Engineer: The target is a DUF3850 domain-containing protein from Eubacteriales: MLDARIGDIVIMNNKYYVPKEKQGKEFEVVSEPWNLCGTMVVKLEGVRGGYAMDGLDLICRSESEGK

The starting nanobody is: QVQLQESGGGSVQAGGSLRLSCVASGSISSFHAVDWYRQAPGKQRELVAGISSSDNTAYGDFVKGRFTISRDNAKNTVYLQMDSLKPEDTAVYYCAAWSMKGGQIDPDYWGHGTQVTVSS

Modelled complex:
């Protein structure tokens, strides 16, 4: 499971169905992970709601995550 | 179109109990989770309890074992049993349902809220 951090760049993987327009698209993580009743989720910039962390792969770790 | 309706709120003395109900017009087993939130005047909305379609539960830190969330799929209802109530539990309590499509989890539905008042 991805250990997502604010500022990380991620891609949606094949664990869940991904609509064609989002396949291969990079997203920025904009929240700390939270536990939604047994599912670890993060907020992605430009995506409504949260996204399950086990459906994300890391592309680029933010160099400025600590500041 | 799913609608959520809270009930069971009211006034009670400290140390008392209330049972809140959240009834859905659609099947609650189709949601990823159903949560209870509360908001007191001048405070931010905070998580009270949640229950997933797999019966995983979560509680806010302030609950400390006083509240219990449960689900009855046959009645399309999620319950919040609140025991050992304190004046600081006074708030409007809201039910919310979270749907999951693919990996995306969206808080699509909210109820209107039910007032809980705890007097000393």
């Amino acid at each position: 499971m991805l250990d997502a951090r604010i500022g990380d760049i991620v891609i949606m993987n094949n664990k869940y169905y991904v609509p064609k327009e989002k396949q291969g698209k990079e997203f920025e993580v904009v929240s700390e992970p939270w536990n939604l009743c047994g599912t670890m989720v993060v907020k992605l910039e430009g995506v409504r709601g949260g996204y399950a962390m086990d459906g994300l792969d890391l592309i680029c770790r933010s160099e400025s995550e600590g500041k | 179109q799913v609608q959520l309706q809270e009930s069971g709120g009211g006034s009670v003395q400290a140390g008392g109990s209330l049972r809140l109900s959240c009834v859905a017009s659609g099947s609650i087993s189709s949601f990823h989770a159903v949560d209870w939130y509360r908001q007191a005047p001048g405070k931010q909305r905070e998580l009270v309890a949640g229950i997933s379609s797999s019966d995983n539960t979560a509680y806010g830190d302030f609950v400390k074992g006083r509240f219990t969330i449960s689900r009855d799929n046959a009645k399309n209802t999620v319950y919040l049993q609140m025991d050992s109530l304190k004046p600081e539990d006074t708030a409007v309590y809201y039910c919310a349902a979270w749907s999951m499509k693919g990996g995306q989890i969206d808080p699509d539905y909210w109820g209107h809220g039910t007032q809980v008042t705890v007097s000393s």

How does it sit?

Analyst: The structures and binding changes here are all computed, not measured. Numbering is sequential along each chain.

In CDR1, His32 hydrogen-bonds to target Thr39 and the Leu36 backbone, while Ala33 rests against target Cys37. In CDR3, Gly103 and Ile105 pair backbones with target Ala52 and Gly50, and Asp106 forms a salt bridge with target Arg48.

Engineer: What does Q104V/I105W do?

Analyst: Gln104 hydrogen-bonds to target Lys22 and the Arg48 backbone and lies against Val47 and Tyr51; binder Ile105 contacts target Leu36. Predicted affinity falls, and no reliable pose emerges. Lost hydrogen bonds or added bulk could be responsible.

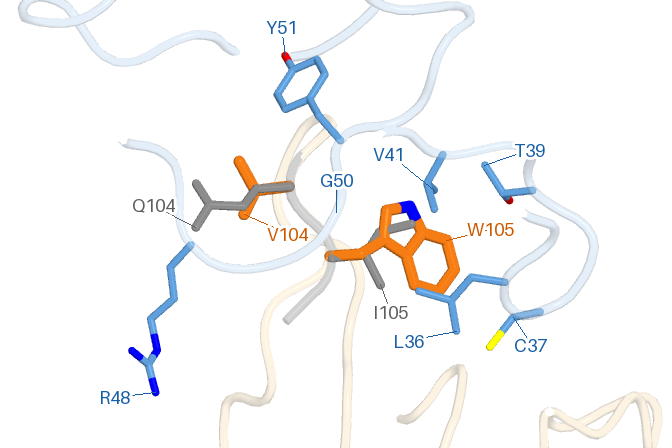
Q104V/I105W near target Leu36, Arg48 and Tyr51, with old side chains gray, new ones orange and target residues blue. Each close-up shows one of several predicted models, with close polar atoms joined by dashes; only those that persist from model to model count as bonds in the text.

Engineer: And G103T/D106I?

Analyst: These residues supply the backbone bond to target Ala52 and the salt bridge to Arg48. Predicted binding is weaker. The placement is uncertain, but isoleucine cannot replace aspartate's charge.

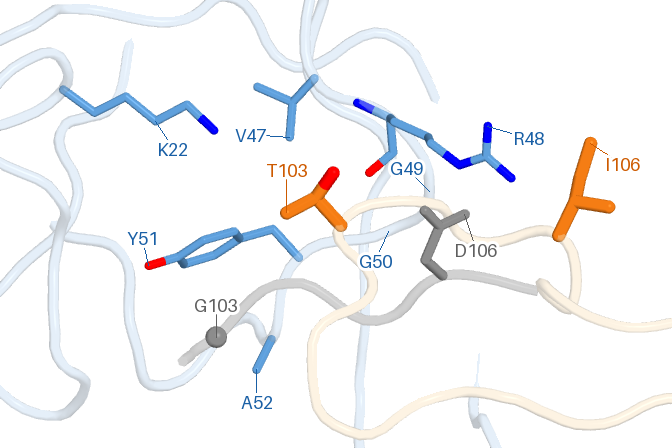
G103T/D106I overlaid on the baseline pose, near target Arg48 and Ala52.

Engineer: What about A33I/Q104W?

Analyst: Ala33 touches target Cys37, and Gln104 reaches target Lys22, Val47, Arg48 and Tyr51. This is a predicted loss, without a dependable structure. Either larger side chain may crowd its site.

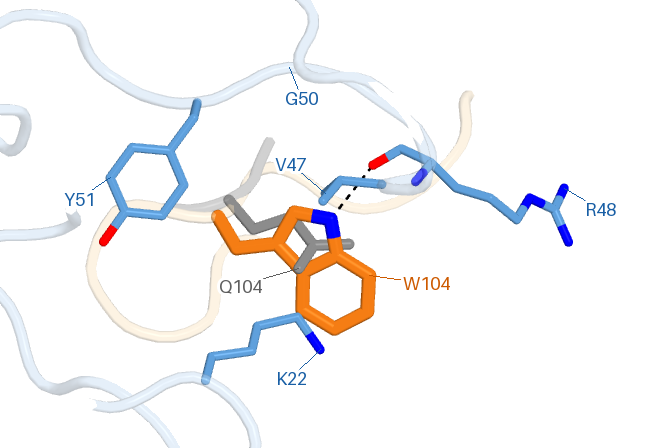
Q104W beside target Lys22, Val47 and Tyr51.

Engineer: How does H32Y/A58Q fare?

Analyst: His32 bonds to target Leu36 and Thr39, while Ala58 in CDR2 only grazes target Cys37. Predicted affinity rises, making this the baseline. Tyr32 keeps histidine's contacts and adds hydrogen bonds to the target backbone at Cys37 and Thr39. Gln58 lies against target Leu36 and Cys37, bonding to the latter's backbone. Both longer polar side chains plausibly help by reaching exposed backbone.

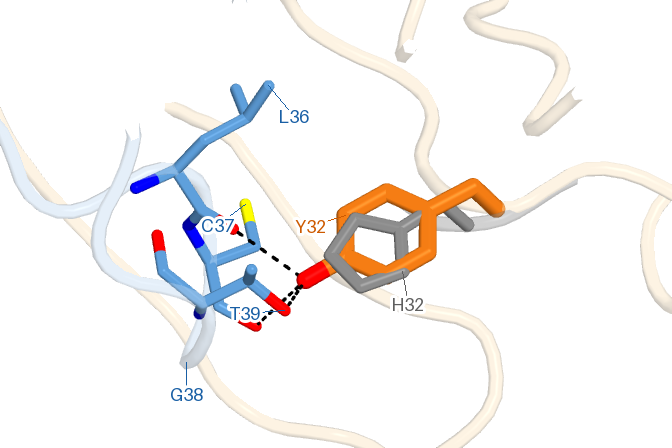
H32Y beside target Leu36, Cys37 and Thr39.

Engineer: What happens with Y32M/A33G?

Analyst: Tyr32 makes those hydrogen bonds, and Ala33 meets target Cys37. Predicted binding is far weaker, with no trustworthy pose. Losing the hydroxyl, the methyl or both probably loosens CDR1's hold.

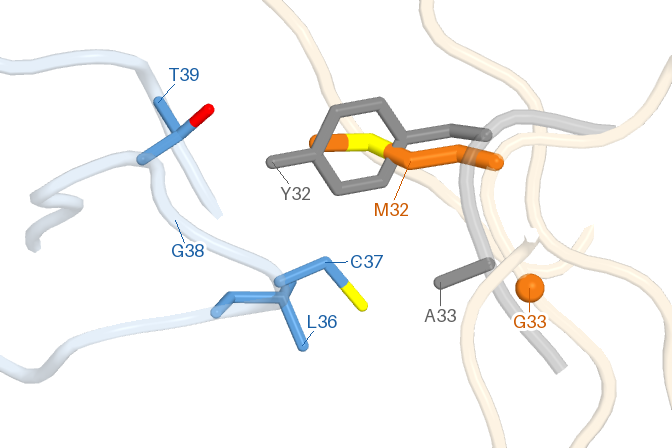
Y32M/A33G near target Leu36, Cys37 and Thr39.

Engineer: And W98Y/M100R, in CDR3?

Analyst: Trp98 leans on target Leu36, and Met100 on target Tyr16. The pair is predicted to stabilize the complex and is kept. Both contacts persist, and Arg100 adds a hydrogen bond to target Tyr16. That may contribute, though neither mutation is tested alone.

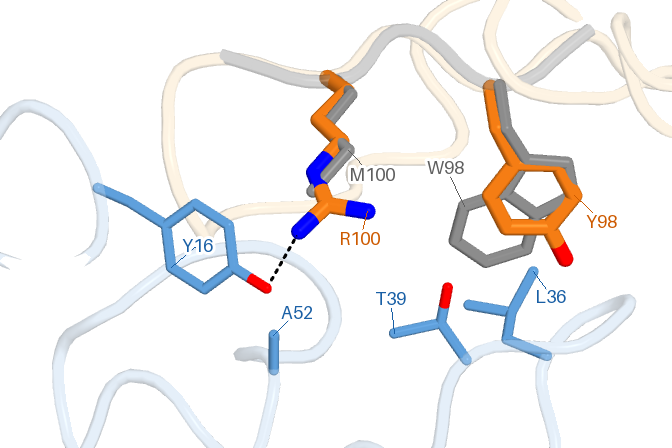
W98Y/M100R near target Tyr16 and Leu36.

Engineer: What does G103I do by itself?

Analyst: Gly103 pairs its backbone with target Ala52. Predicted affinity falls sharply, and the binding mode is unresolved. This close approach likely leaves little room for a side chain, or needs a backbone shape that glycine adopts easily.

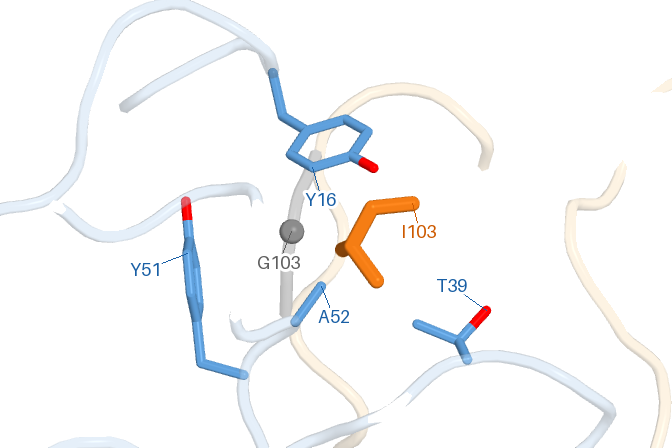
G103I near target Tyr16, Tyr51 and Ala52.

Engineer: How about D35Y/D106E?

Analyst: Asp35 in CDR1 brushes target Cys37, and Asp106 pairs with target Arg48. The predicted loss is large, leaving no clear pose. Glutamate retains the charge, so its extra length or tyrosine's bulk may be the problem.

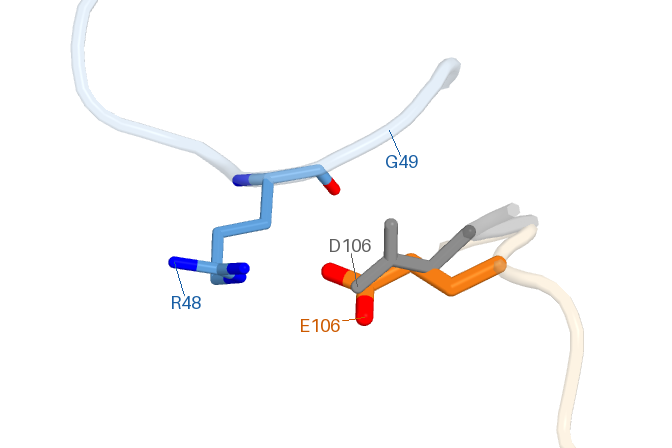
D106E beside target Arg48 and Gly49.

Engineer: And G103R/I105G?

Analyst: These positions pair backbones with target Ala52 and Gly50, and binder Ile105 also covers target Leu36 and Thr39. The mutations are predicted to destabilize the complex greatly. No placement is reliable, but crowding at 103 and lost hydrophobic packing at 105 are both plausible.

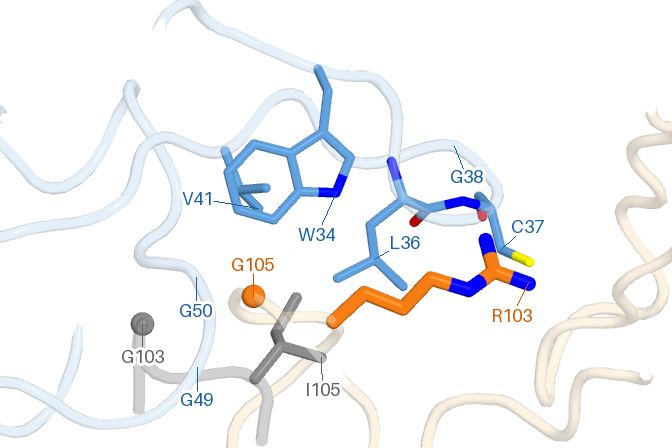
G103R/I105G overlaid on the baseline pose, near target Leu36 and Gly50.

Engineer: What comes of N56V?

Analyst: Asn56 in CDR2 skims target Cys37 and Gly38. Predicted binding is stronger, so the mutation stays. Val56 settles against target Cys37, whose fairly nonpolar side chain probably suits a small hydrophobic partner.

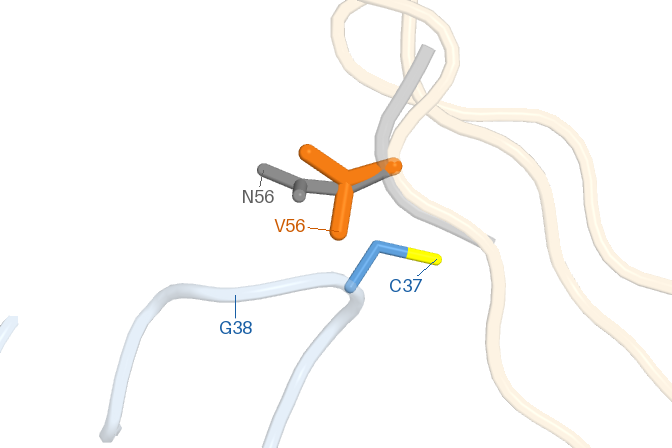
N56V beside target Cys37 and Gly38.

Engineer: What about V34M/S53N/Y98L?

Analyst: Val34 in CDR1 and Ser53 in CDR2 have no consistent target contact; Tyr98 touches target Leu36. This round brings a predicted gain, and all three carry forward. Leu98 retains that contact, while Met34 and Asn53 remain off the interface. Binder Asp106 gains packing with target Gly49, and binder Tyr32 loses its packing with target Leu36. These shifts do not clearly explain the gain.

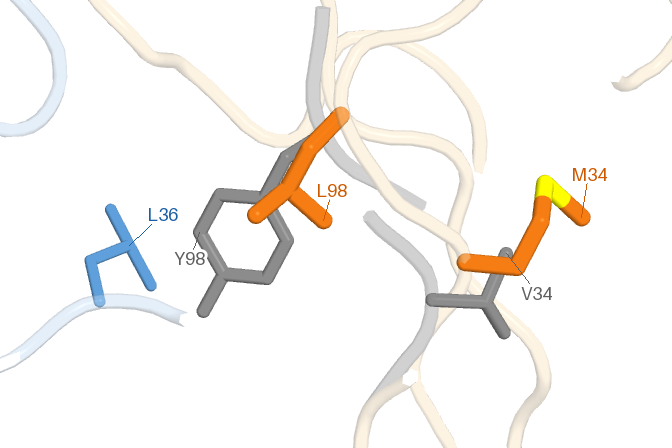
Y98L and V34M with target Leu36.

Engineer: How does V56F/G103F turn out?

Analyst: Val56 contacts target Cys37, and Gly103 bonds to target Ala52. Predicted affinity falls steeply, with no convincing pose. Losing glycine could be enough, judging from G103I, though Phe56 may contribute.

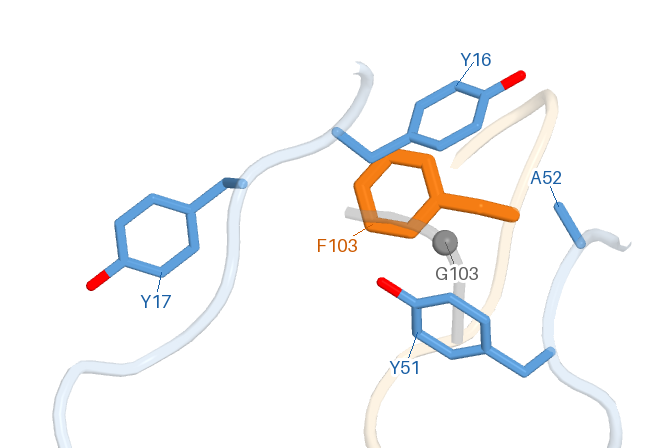
G103F near target Tyr16, Tyr17, Tyr51 and Ala52.

Engineer: And I51S/P107I?

Analyst: Ile51 in CDR2 grazes target Cys37, and Pro107 in CDR3 grazes target Arg48. Predicted affinity rises, and both join the baseline. The new residues remain marginal contacts. Binder Gln58 gains packing with target Asn35, but binder Tyr32 loses its bond to target Thr39's backbone, and binder Leu98 eases off target Leu36. The benefit may be indirect, through loop shape.

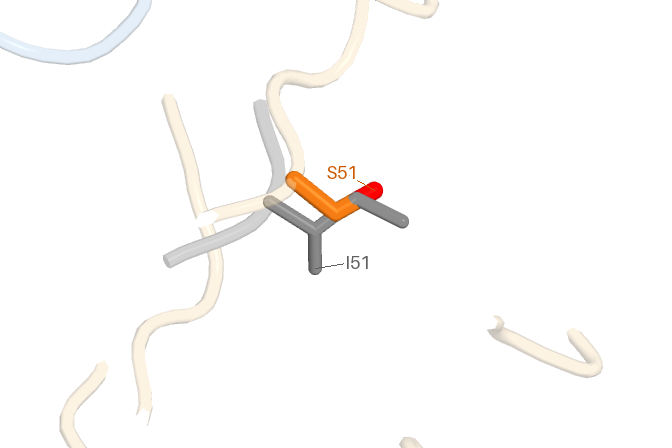
I51S, with no target residue close enough to draw.

Engineer: What does V56F/L98I give?

Analyst: Val56 sits against target Cys37, while Leu98 now only brushes target Leu36. Predicted binding is much weaker. Phe56 contacts target Cys37 and Gly38, and Ile98 has no steady partner. Binder Tyr32 gains packing with target Cys37, but binder Gln58 loses its packing with target Asn35 and Cys37. The ring may displace that glutamine, although Ile98 could also matter.

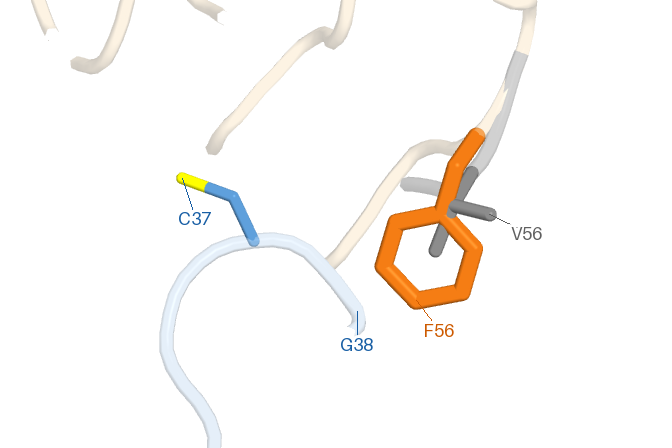
V56F beside target Cys37 and Gly38.

Engineer: How about G50R/Q58G, in CDR2?

Analyst: The binder's Gly50 lightly touches target Cys37. Gln58 nestles against target Asn35 and Cys37 and bonds to both backbones. A large predicted loss follows, with the pose undetermined. Glycine cannot make those side-chain bonds, and arginine may not fit.

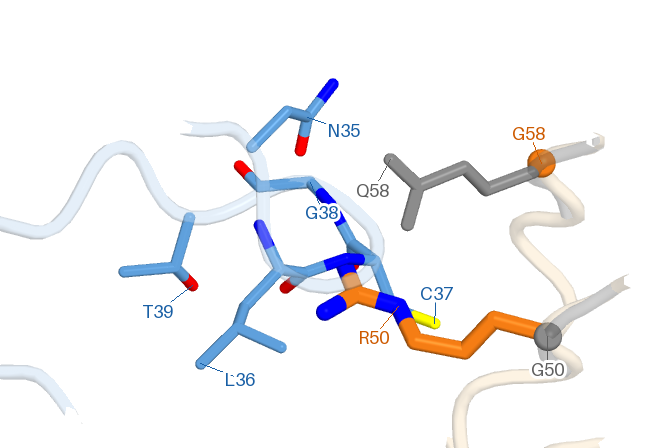
G50R/Q58G overlaid on the baseline pose, near target Asn35 and Cys37.

Engineer: And G50N/S52Y/Q58V?

Analyst: Binder Gly50 and Ser52 skim target Cys37, while Gln58 holds target Asn35 and Cys37. The trio is predicted to destabilize the complex severely. Asn50 packs against target Cys37, but Tyr52 only grazes it, and Val58 scarcely reaches target Gly38. Binder Tyr32 also loses its hydrogen bonds to target Leu36, Cys37 and Thr39. Losing both polar anchors likely outweighs the new packing.

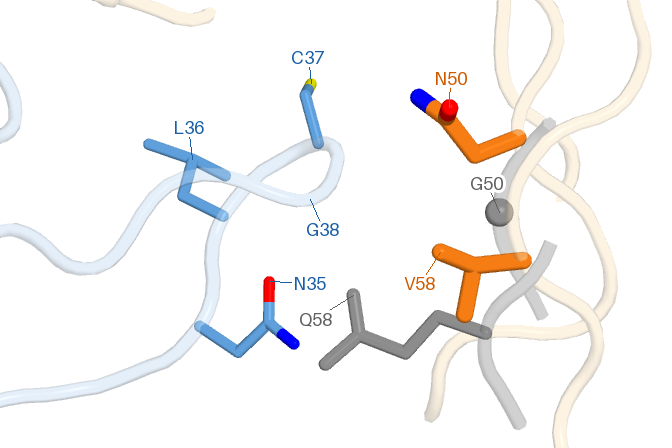
Q58V and G50N near target Asn35, Cys37 and Gly38.

Engineer: Which design is best overall?

Analyst: The one carrying H32Y/V34M/I51S/S53N/N56V/A58Q/W98L/M100R/P107I. Its interface is confidently modelled, and its predicted binding is far stronger than the starting design's.

Its sequence is: QVQLQESGGGSVQAGGSLRLSCVASGSISSFYAMDWYRQAPGKQRELVAGSSNSDVTQYGDFVKGRFTISRDNAKNTVYLQMDSLKPEDTAVYYCAALSRKGGQIDIDYWGHGTQVTVSS

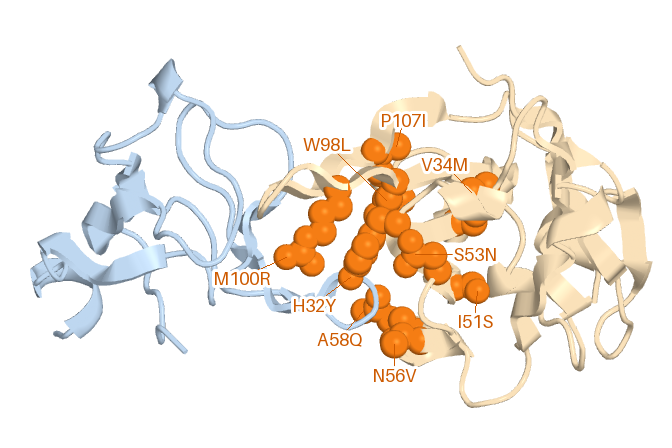
The whole final complex, target pale blue and binder pale orange, with side chains that differ from the start as orange spheres.

Engineer: What does this target want from a binder?

Analyst: Around target Asn35 to Thr39, the predictions favor polar side chains that reach the backbone, as binder Tyr32 and Gln58 do, and compact nonpolar ones, binder Ala33 and Val56, against target Cys37.

In CDR3, they favor Gly103 and hydrophobic Ile105 pairing with the target backbone, Gln104 and acidic Asp106 engaging target Arg48, and a long hydrogen-bond donor, Arg100, beside target Tyr16.

They disfavor replacing binder Gly103, removing the polar anchors at 32 and 58, or adding bulky groups around target Cys37. Only G103I and N56V are isolated mutations, so the other preferences are less certain.